A phenylalanine on a strand of the target, an HTH LytTR-type domain-containing protein from Bacillaceae, lay where both chains of the starting antibody Fv met its surface.

Target sequence: MREISGLKKYKFYLVFQGGKELAFETNTDIRTAKREFVNGNIFVTTENKYTINISQLKSLKVKILQ

Starting Fv: VH: EVQLVQSGAEVKKPGSSVKVSCKASGGTFDNLLISWVRQAPGQGLEWMGVILSLIRETNYAQKFQGRVTITADESTSTAYMELSSLRSEDTAVYYCARYDGDGGRSALAYWGQGTLVTVSS VL: NFMLTQPHSVSESPGKTVTISCTRSSGSIASQNVQWYQQRPGSAPTTVIYENNKRPSGVPDRFSGSIDSSSNSASLTISGLKTEDEADYYCQSYGSKKKLLVFGGGTKLTVL

Computed backbone of the complex, before any changes:
């Protein structure tokens, strides 16, 4: 059987400083993925092109989809 | 108004460890990208490491890798820096410092009062 | 893995203008933001410039910051010098994860 195209591994529910919220699906585990350091901020870029400033996170929840 | 209050001065012998605390007040600790910076007498500022307290992720300066441990306790709004295998050249004032709440782009906006650690035999 | 070089000391008379330089040894000064901290004797540092040229609330507008790509340097300029400006000044930029905050060596400002 082939893997279902477009199904993602994770759904993240993020709240940032200032109260902004983001929920999205991705194959990238932002908790452990490669970090990029820019101007004292810490970023993760997902395979589907979300760029997350993890140094600004107030909360993180994850749902495993597979 | 965010304030960072550090633990008091310490006198330590070579080879021992020190653990400095940094308690945040006047704001929430869940907003914590905390750096530790030290300053030897008559010398400049030297970055030691940072913690992102939400996910307990640390990044240490290569110079201190293996000797420094930075932790946080959200329930008490307190960060800790522990430096092991102390030497006389570790005599310094140790500061905790926090980035502005709009993310680390705003410099170290809030500084603790500093903790003098003296290492002598 | 770069250094920020500052003059060891500068001096100037009250009411005059001083400029403190901060030269980056490798890579572009413009690639990362530059901050400036003031430290009076016995006190913790305080921010006087962030993001190259911005002032925190409460910092007088006689403090200004600039970037010069041609000399690969940042500058702190203090006009209308007051005796209270006598302090150590540090520039700071951002480096790799192994040395995330890079400080200049510091400049002692004397106001004569």
């Amino acid at each position: 059987m082939r893997e279902i195209s477009g199904l993602k591994k994770y759904k993240f529910y993020l709240v940032f400083q200032g109260g902004k919220e983001l929920a999205f699906e991705t194959n990238t585990d932002i908790r452990t993925a490669k970090r990029e350091f820019v101007n004292g901020n810490i970023f993760v870029t997902t395979e589907n092109k979300y760029t997350i400033n993890i140094s600004q996170l107030k909360s993180l929840k994850v749902k495993i989809l597979q | 108004e965010v304030q960072l209050v550090q633990s008091g001065a310490e006198v330590k012998k070579p080879g021992s460890s020190v653990k400095v605390s940094c308690k945040a007040s006047g704001g929430t600790f869940d907003n914590l990208l905390i750096s530790w910076v030290r300053q030897a007498p008559g010398q400049g500022l030297e970055w030691m490491g940072v913690i992102l307290s939400l996910i307990r992720e640390t990044n240490y300066a290569q110079k201190f890798q293996g000797r420094v441990t930075i932790t946080a306790d959200e329930s008490t709004s307190t960060a800790y820096m522990e430096l092991s295998s102390l030497r006389s050249e570790d005599t310094a004032v140790y500061y905790c410092a926090r980035y502005d709440g709009d993310g680390g782009r705003s410099a170290l906006a809030y500084w603790g009062q500093g903790t003098l650690v003296t290492v002598s035999s | 893995n770069f250094m920020l070089t500052q003059p060891h000391s500068v001096s100037e008379s009250p009411g005059k203008t001083v400029t403190i330089s901060c030269t980056r040894s490798s890579g572009s000064i413009a690639s990362q933001n530059v901050q400036w901290y003031q430290q009076r004797p016995g006190s913790a540092p305080t921010t006087v410039i962030y993001e190259n040229n911005k002032r925190p609330s409460g910092v007088p507008d006689r403090f200004s910051g600039s970037i010069d790509s041609s000399s690969n340097s940042a500058s702190l300029t203090i006009s209308g010098l007051k005796t209270e400006d006598e302090a150590d000044y540090y520039c700071q930029s951002y480096g790799s994860k192994k040395k995330l905050l890079v400080f200049g060596g510091g400049t002692k400002l004397t106001v004569l």

All structures and binding effects described here were computed, and would need confirming by experiment. HC and LC mark the antibody's heavy and light chains, each numbered sequentially; residues without either label belong to the target.

At the start, HC Asn59, LC Lys97 and LC Leu100 gathered around that phenylalanine, Phe37. The LC loops also held Asn39 and Gly40, HC leucines lay along the stretch from Ile54 to Ser59, and HC Glu57 paired with Arg35. Each round began from the best design so far, the current lead.

In round 1, HC p.Gly104Arg was predicted to leave binding essentially unchanged. This CDR-H3 glycine had only brushed Asn41 and Gln56, and the arginine found no lasting partner. Elsewhere, HC Asn31 gained packing and a hydrogen bond at Leu57, without net benefit. The starting design remained the current lead.

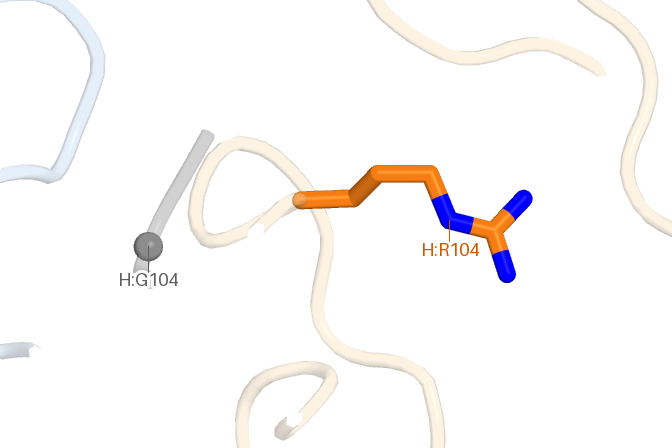
HC p.Gly104Arg, with the old binder laid onto the new pose, the old side chain gray and the new one orange; target residues, blue in close-ups, are too distant to be drawn here. Each close-up shows one of several predicted models, with close polar atoms joined by dashes; the text counts only contacts that most of the models share.

Round 2 combined HC p.Gly101Gln + LC p.Gln32Tyr, and its predicted classification was strongly affinity-reducing. The CDR-H3 glycine had grazed Gln17 and Gln56, while the CDR-L1 glutamine had hydrogen-bonded to the backbone of Asn39. The variant could not be placed reliably on the target, so crowding and a lost hydrogen bond were only possible explanations. Neither substitution was kept.

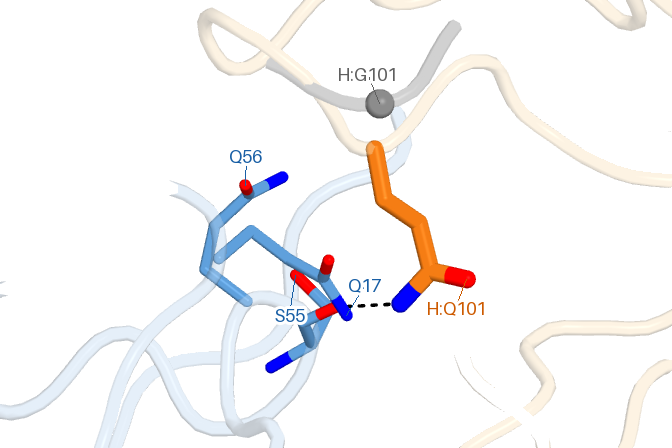
HC p.Gly101Gln, with target Gln17, Ser55 and Gln56.

For round 3, the model suggested that HC p.Ala107Ile left affinity higher than before. Neither side chain made a persistent target contact from this CDR-H3 position. HC Asn31 gained a hydrogen bond to the Leu57 backbone, but that bond had also appeared in round 1, so the contacts did not readily explain the gain. The branched isoleucine may have steadied its loop. This variant became the current lead.

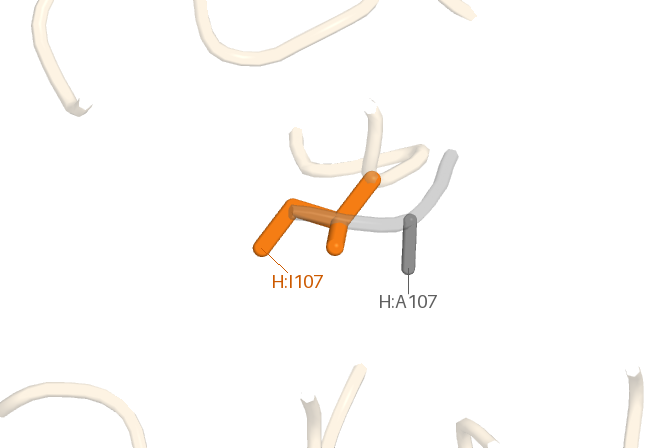
HC p.Ala107Ile, with no target residue near enough to draw.

With HC p.Asp30Gln in round 4, binding was expected to be comparable. Both the aspartate and the glutamine in CDR-H1 rested against Lys58, suggesting that this contact did not depend on a negative charge. An acid beside a lysine does not always make a useful salt bridge. The aspartate stayed.

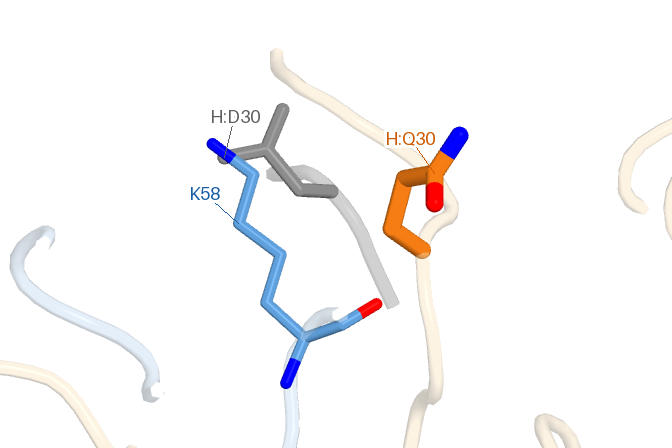
HC p.Asp30Gln, with target Lys58.

In round 5, HC p.Arg105Gly + LC p.Asn33Tyr was predicted to strengthen binding. The CDR-H3 arginine had hardly reached Gln56, whereas the glycine hydrogen-bonded to Asn41 through its backbone. The backbones of HC Asp102 and HC Gly103 also gained bonds to Gln56, and HC Gly103 bonded to the main chain of Gln17. In CDR-L1, the tyrosine preserved the asparagine's packing and backbone hydrogen bond with Asn39.

Glycine allows backbone shapes that other residues resist, and it may have let CDR-H3 settle against the target. Because the substitutions came together, however, neither could be credited alone. Both entered the current lead.

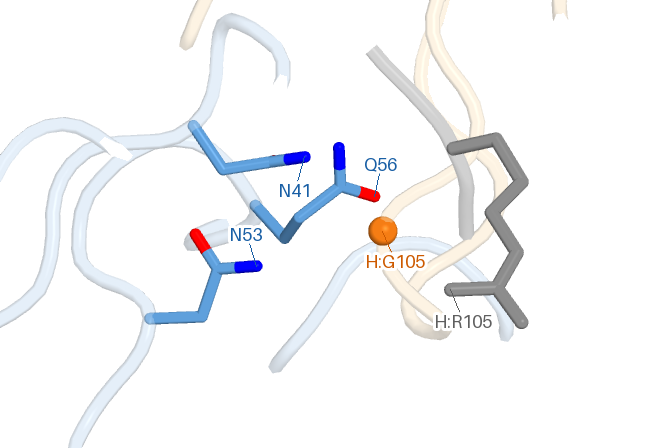
HC p.Arg105Gly, with target Asn41, Asn53 and Gln56.

The round 6 mutant, HC p.Leu33Val, was computed to be affinity-reducing. The CDR-H1 leucine had lightly touched Gly40, Ile42 and Ser55, and the shorter valine reached only Ser55. New packing appeared elsewhere at Gly40, Ile42 and Ile54, but HC Asp102 and HC Gly103 lost their backbone bonds to the target. The leucine may therefore have helped support CDR-H3, and it was retained.

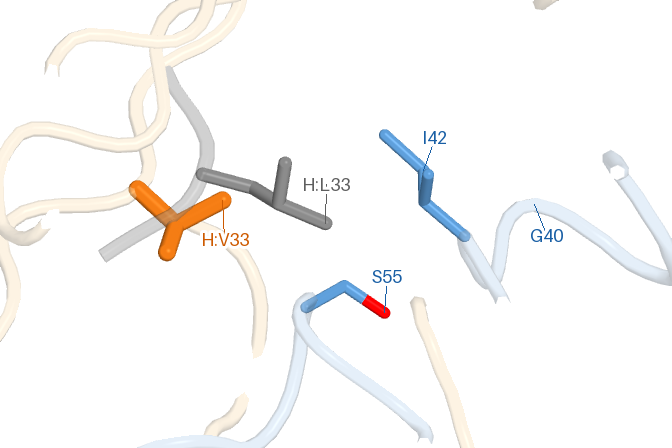
HC p.Leu33Val, with target Gly40, Ile42 and Ser55.

In round 7, the model suggested that HC p.Asp102Tyr left affinity lower than before. The aspartate's backbone had bonded to Gln56, while the tyrosine made no stable contact. The bonds from HC Gly103 and HC Gly105 vanished too, although LC Gln32 gained packing on Asn39. Even a backbone contact can depend on the side chain, here perhaps because the large ring changed the loop's shape. The current lead stood.

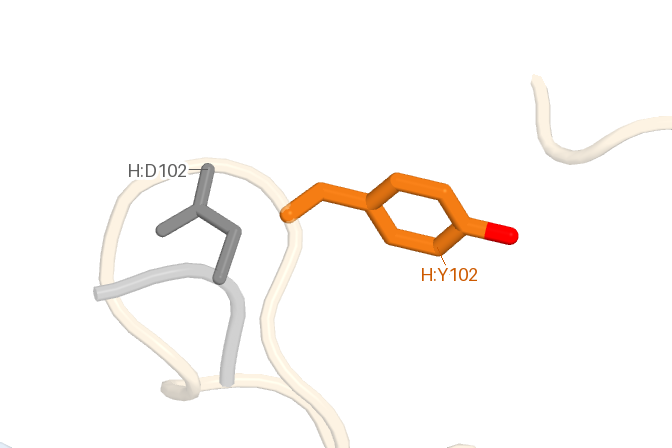
HC p.Asp102Tyr, with the old binder laid onto the new pose and no target residue close enough to draw.

With HC p.Gly103Tyr + LC p.Gln32Leu in round 8, binding was expected to be far poorer. The tyrosine lost the glycine's bonds to Gln17 and Gln56. The leucine, whose side chain cannot hydrogen-bond, merely skimmed Asn39 where the glutamine had bonded to its backbone. HC Ser106 also lost a backbone bond to Gln56, and HC Ile107 its packing on Asn41. Both chains gave up polar contacts, so their shares of the damage could not be separated. The pair was discarded.

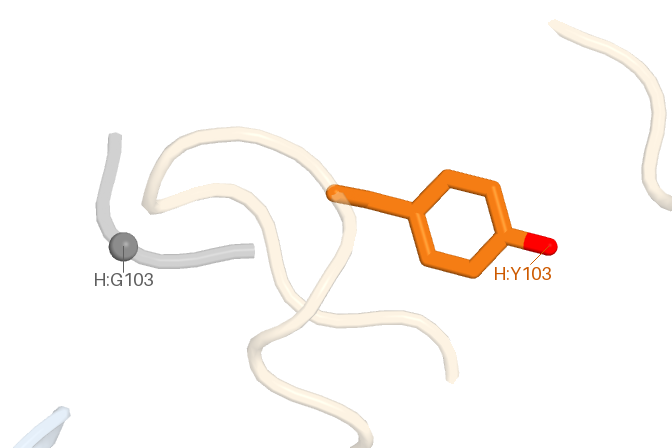
HC p.Gly103Tyr, with the old binder overlaid on the new pose and no target residue within drawing range.

In round 9, HC p.Gly104Leu + HC p.Ile107Thr was predicted to weaken binding greatly. In the current lead, HC Gly104 grazed Gln56, and HC Ile107 had come to rest against Gly40 and Asn41. Neither replacement held a contact, and HC Asp102 and HC Gly103 lost their bonds, though HC Ile55 gained packing on Ile54. Added bulk at HC position 104, a smaller polar residue at HC position 107, or both may have unsettled the loop. Arginine had been tolerated at the former, but before CDR-H3 was altered. Neither substitution was carried forward.

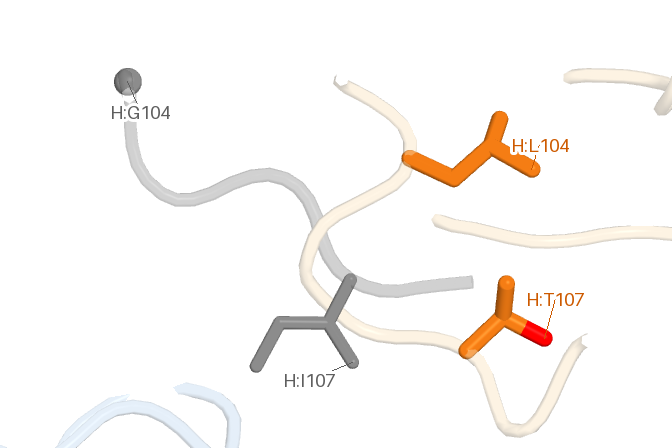
HC p.Gly104Leu + HC p.Ile107Thr, with the old binder laid onto the new pose and no target residue near enough to show.

Round 10 introduced HC p.Ile55Phe, and its predicted classification was affinity-enhancing. The CDR-H2 isoleucine had made only glancing contact with Arg31, Arg35 and Ile54. The phenylalanine packed against Arg31, Ile54, Leu57 and Leu60. Its longer, broader side chain probably covered a largely hydrophobic patch that isoleucine could not fill; even arginine offers a ring a surface to lie on. The substitution joined the current lead.

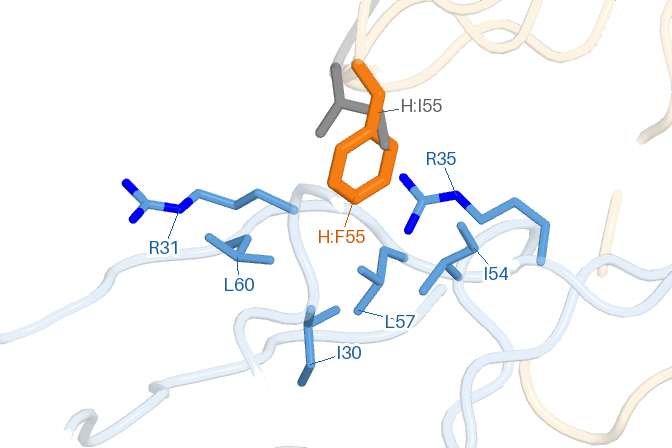
HC p.Ile55Phe, with target Ile30, Arg31, Arg35, Ile54, Leu57 and Leu60.

For round 11, the model suggested that LC p.Ser96Thr left affinity about where it was. Neither residue engaged the target consistently from this CDR-L3 position, so the extra methyl group presumably had little to act on. The serine stayed.

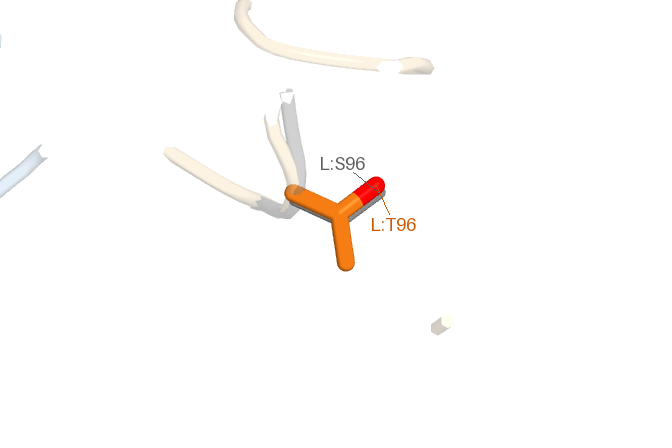
LC p.Ser96Thr, with no target residue close enough to draw.

With HC p.Leu54Phe in round 12, binding was expected to be comparable. This CDR-H2 position traded packing on Leu57 for Ser59 and Leu60. Contacts formed elsewhere with Gln17, Ile42 and Ser55, but neighbouring HC Phe55 lost its hold on Leu60. The adjacent rings may have competed for the same surface, and the substitution was not adopted.

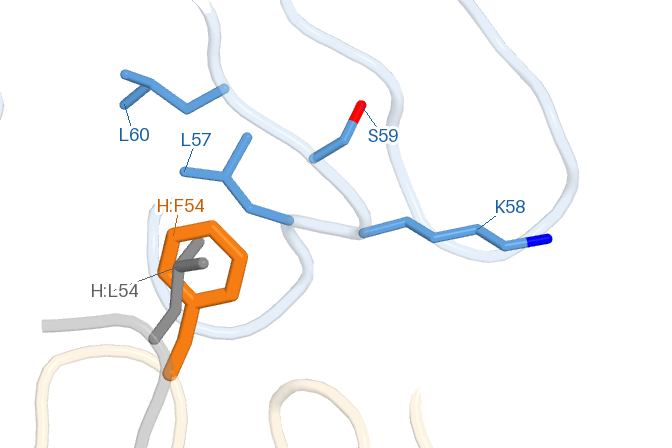
HC p.Leu54Phe, with target Leu57, Lys58, Ser59 and Leu60.

In round 13, HC p.Leu33Ser was predicted to weaken binding sharply. Like valine earlier, serine kept a faint contact with Ser55 and no longer reached Gly40 or Ile42. HC Asn31 lost its bond to the Ile54 backbone and HC Asp102 its bond to Gln56, despite new packing elsewhere on Lys58 and Ile42. Both replacements suggested that the leucine's hydrophobic bulk supported the surrounding loops, so it stayed.

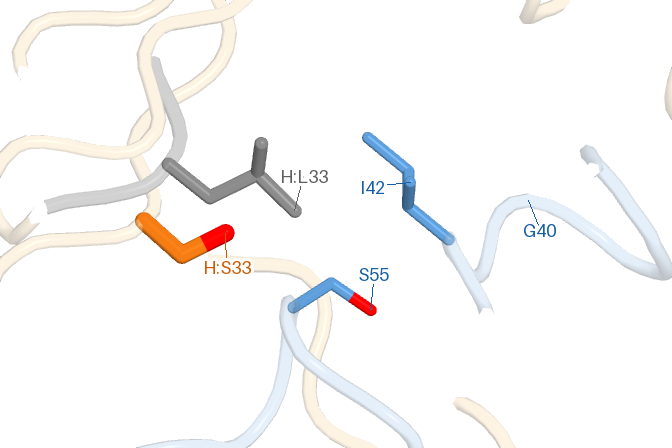
HC p.Leu33Ser, with target Gly40, Ile42 and Ser55.

The round 14 mutant, HC p.Glu57Lys, was computed to be affinity-reducing. The lysine in CDR-H2 still lay against Arg35, but the glutamate's salt bridge was gone. Placing like charges together probably cost more than was recovered by a new hydrogen bond from HC Asn59 to Arg35 and packing of HC Leu52 on Ile42. The glutamate was kept.

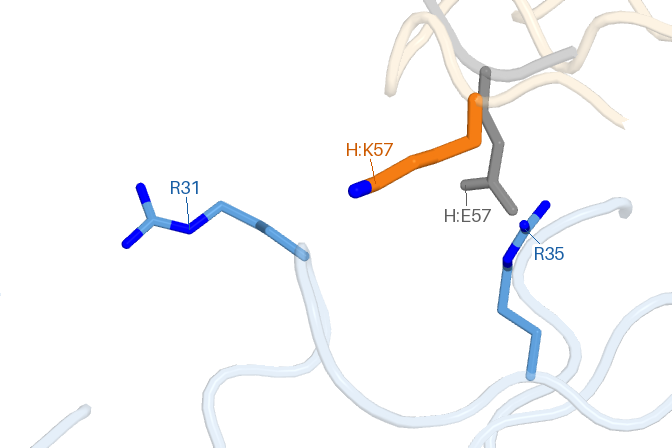
HC p.Glu57Lys, with target Arg31 and Arg35.

In round 15, the model suggested that HC p.Asn31Met left affinity roughly where it was. The CDR-H1 asparagine had bonded to the backbones of Ile54 and Leu57 and leaned on Leu57, whereas methionine found no regular partner. HC Asp102 also lost its bond to Gln56. New packing of HC Leu32 on Gln17 and HC Leu54 on Lys58 may have compensated, though the contacts did not fully explain the tolerance. The current lead was unchanged.

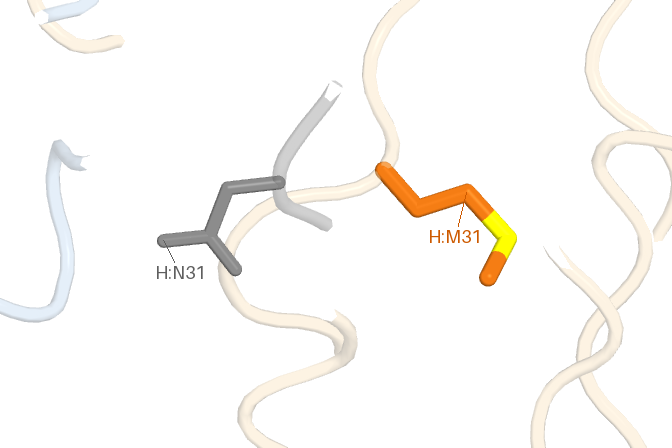
HC p.Asn31Met, with the old binder laid onto the new pose and no target residue near enough to draw.

The best design overall was the lead from round 10, carrying HC p.Ile55Phe + HC p.Arg105Gly + HC p.Ala107Ile + LC p.Asn33Tyr. It was predicted to bind far better than the starting Fv, and its interface was modelled with confidence.

Final Fv: VH: EVQLVQSGAEVKKPGSSVKVSCKASGGTFDNLLISWVRQAPGQGLEWMGVILSLFRETNYAQKFQGRVTITADESTSTAYMELSSLRSEDTAVYYCARYDGDGGGSILAYWGQGTLVTVSS VL: NFMLTQPHSVSESPGKTVTISCTRSSGSIASQYVQWYQQRPGSAPTTVIYENNKRPSGVPDRFSGSIDSSSNSASLTISGLKTEDEADYYCQSYGSKKKLLVFGGGTKLTVL

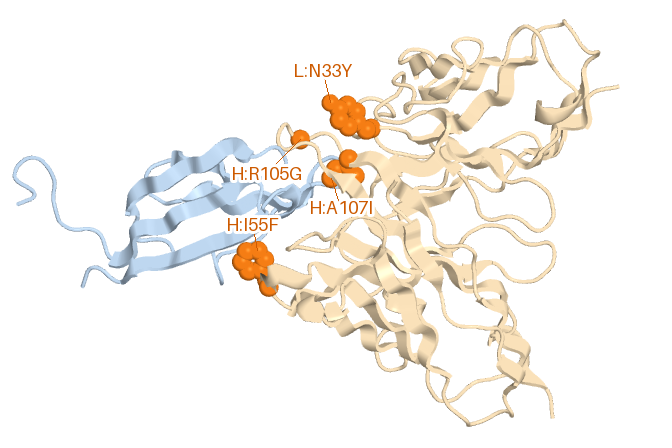
The whole final complex, with the target pale blue, the binder pale orange and the side chains that differ from the start as orange spheres.

Against this target, the predictions favored an aromatic ring at HC position 55 to cover Arg31, Ile54, Leu57 and Leu60, an acid at HC position 57 to pair with Arg35, and bulky aliphatic residues at HC positions 33 and 107. They also favored a CDR-H3 that presented its backbone to Gln17, Asn41 and Gln56, through HC Asp102, HC Gly103 and HC Gly105. LC Gln32, LC Tyr33 and LC Tyr94 held the Asn39 loop, while HC Asn59, LC Lys97 and LC Leu100 surrounded Phe37, although none of these was tested alone. The predictions argued against shrinking HC Leu33, putting a positive charge opposite Arg35, or placing a large ring at HC position 102. On the evidence of paired substitutions only, they also discouraged adding bulk at the CDR-H3 glycines and replacing LC Gln32.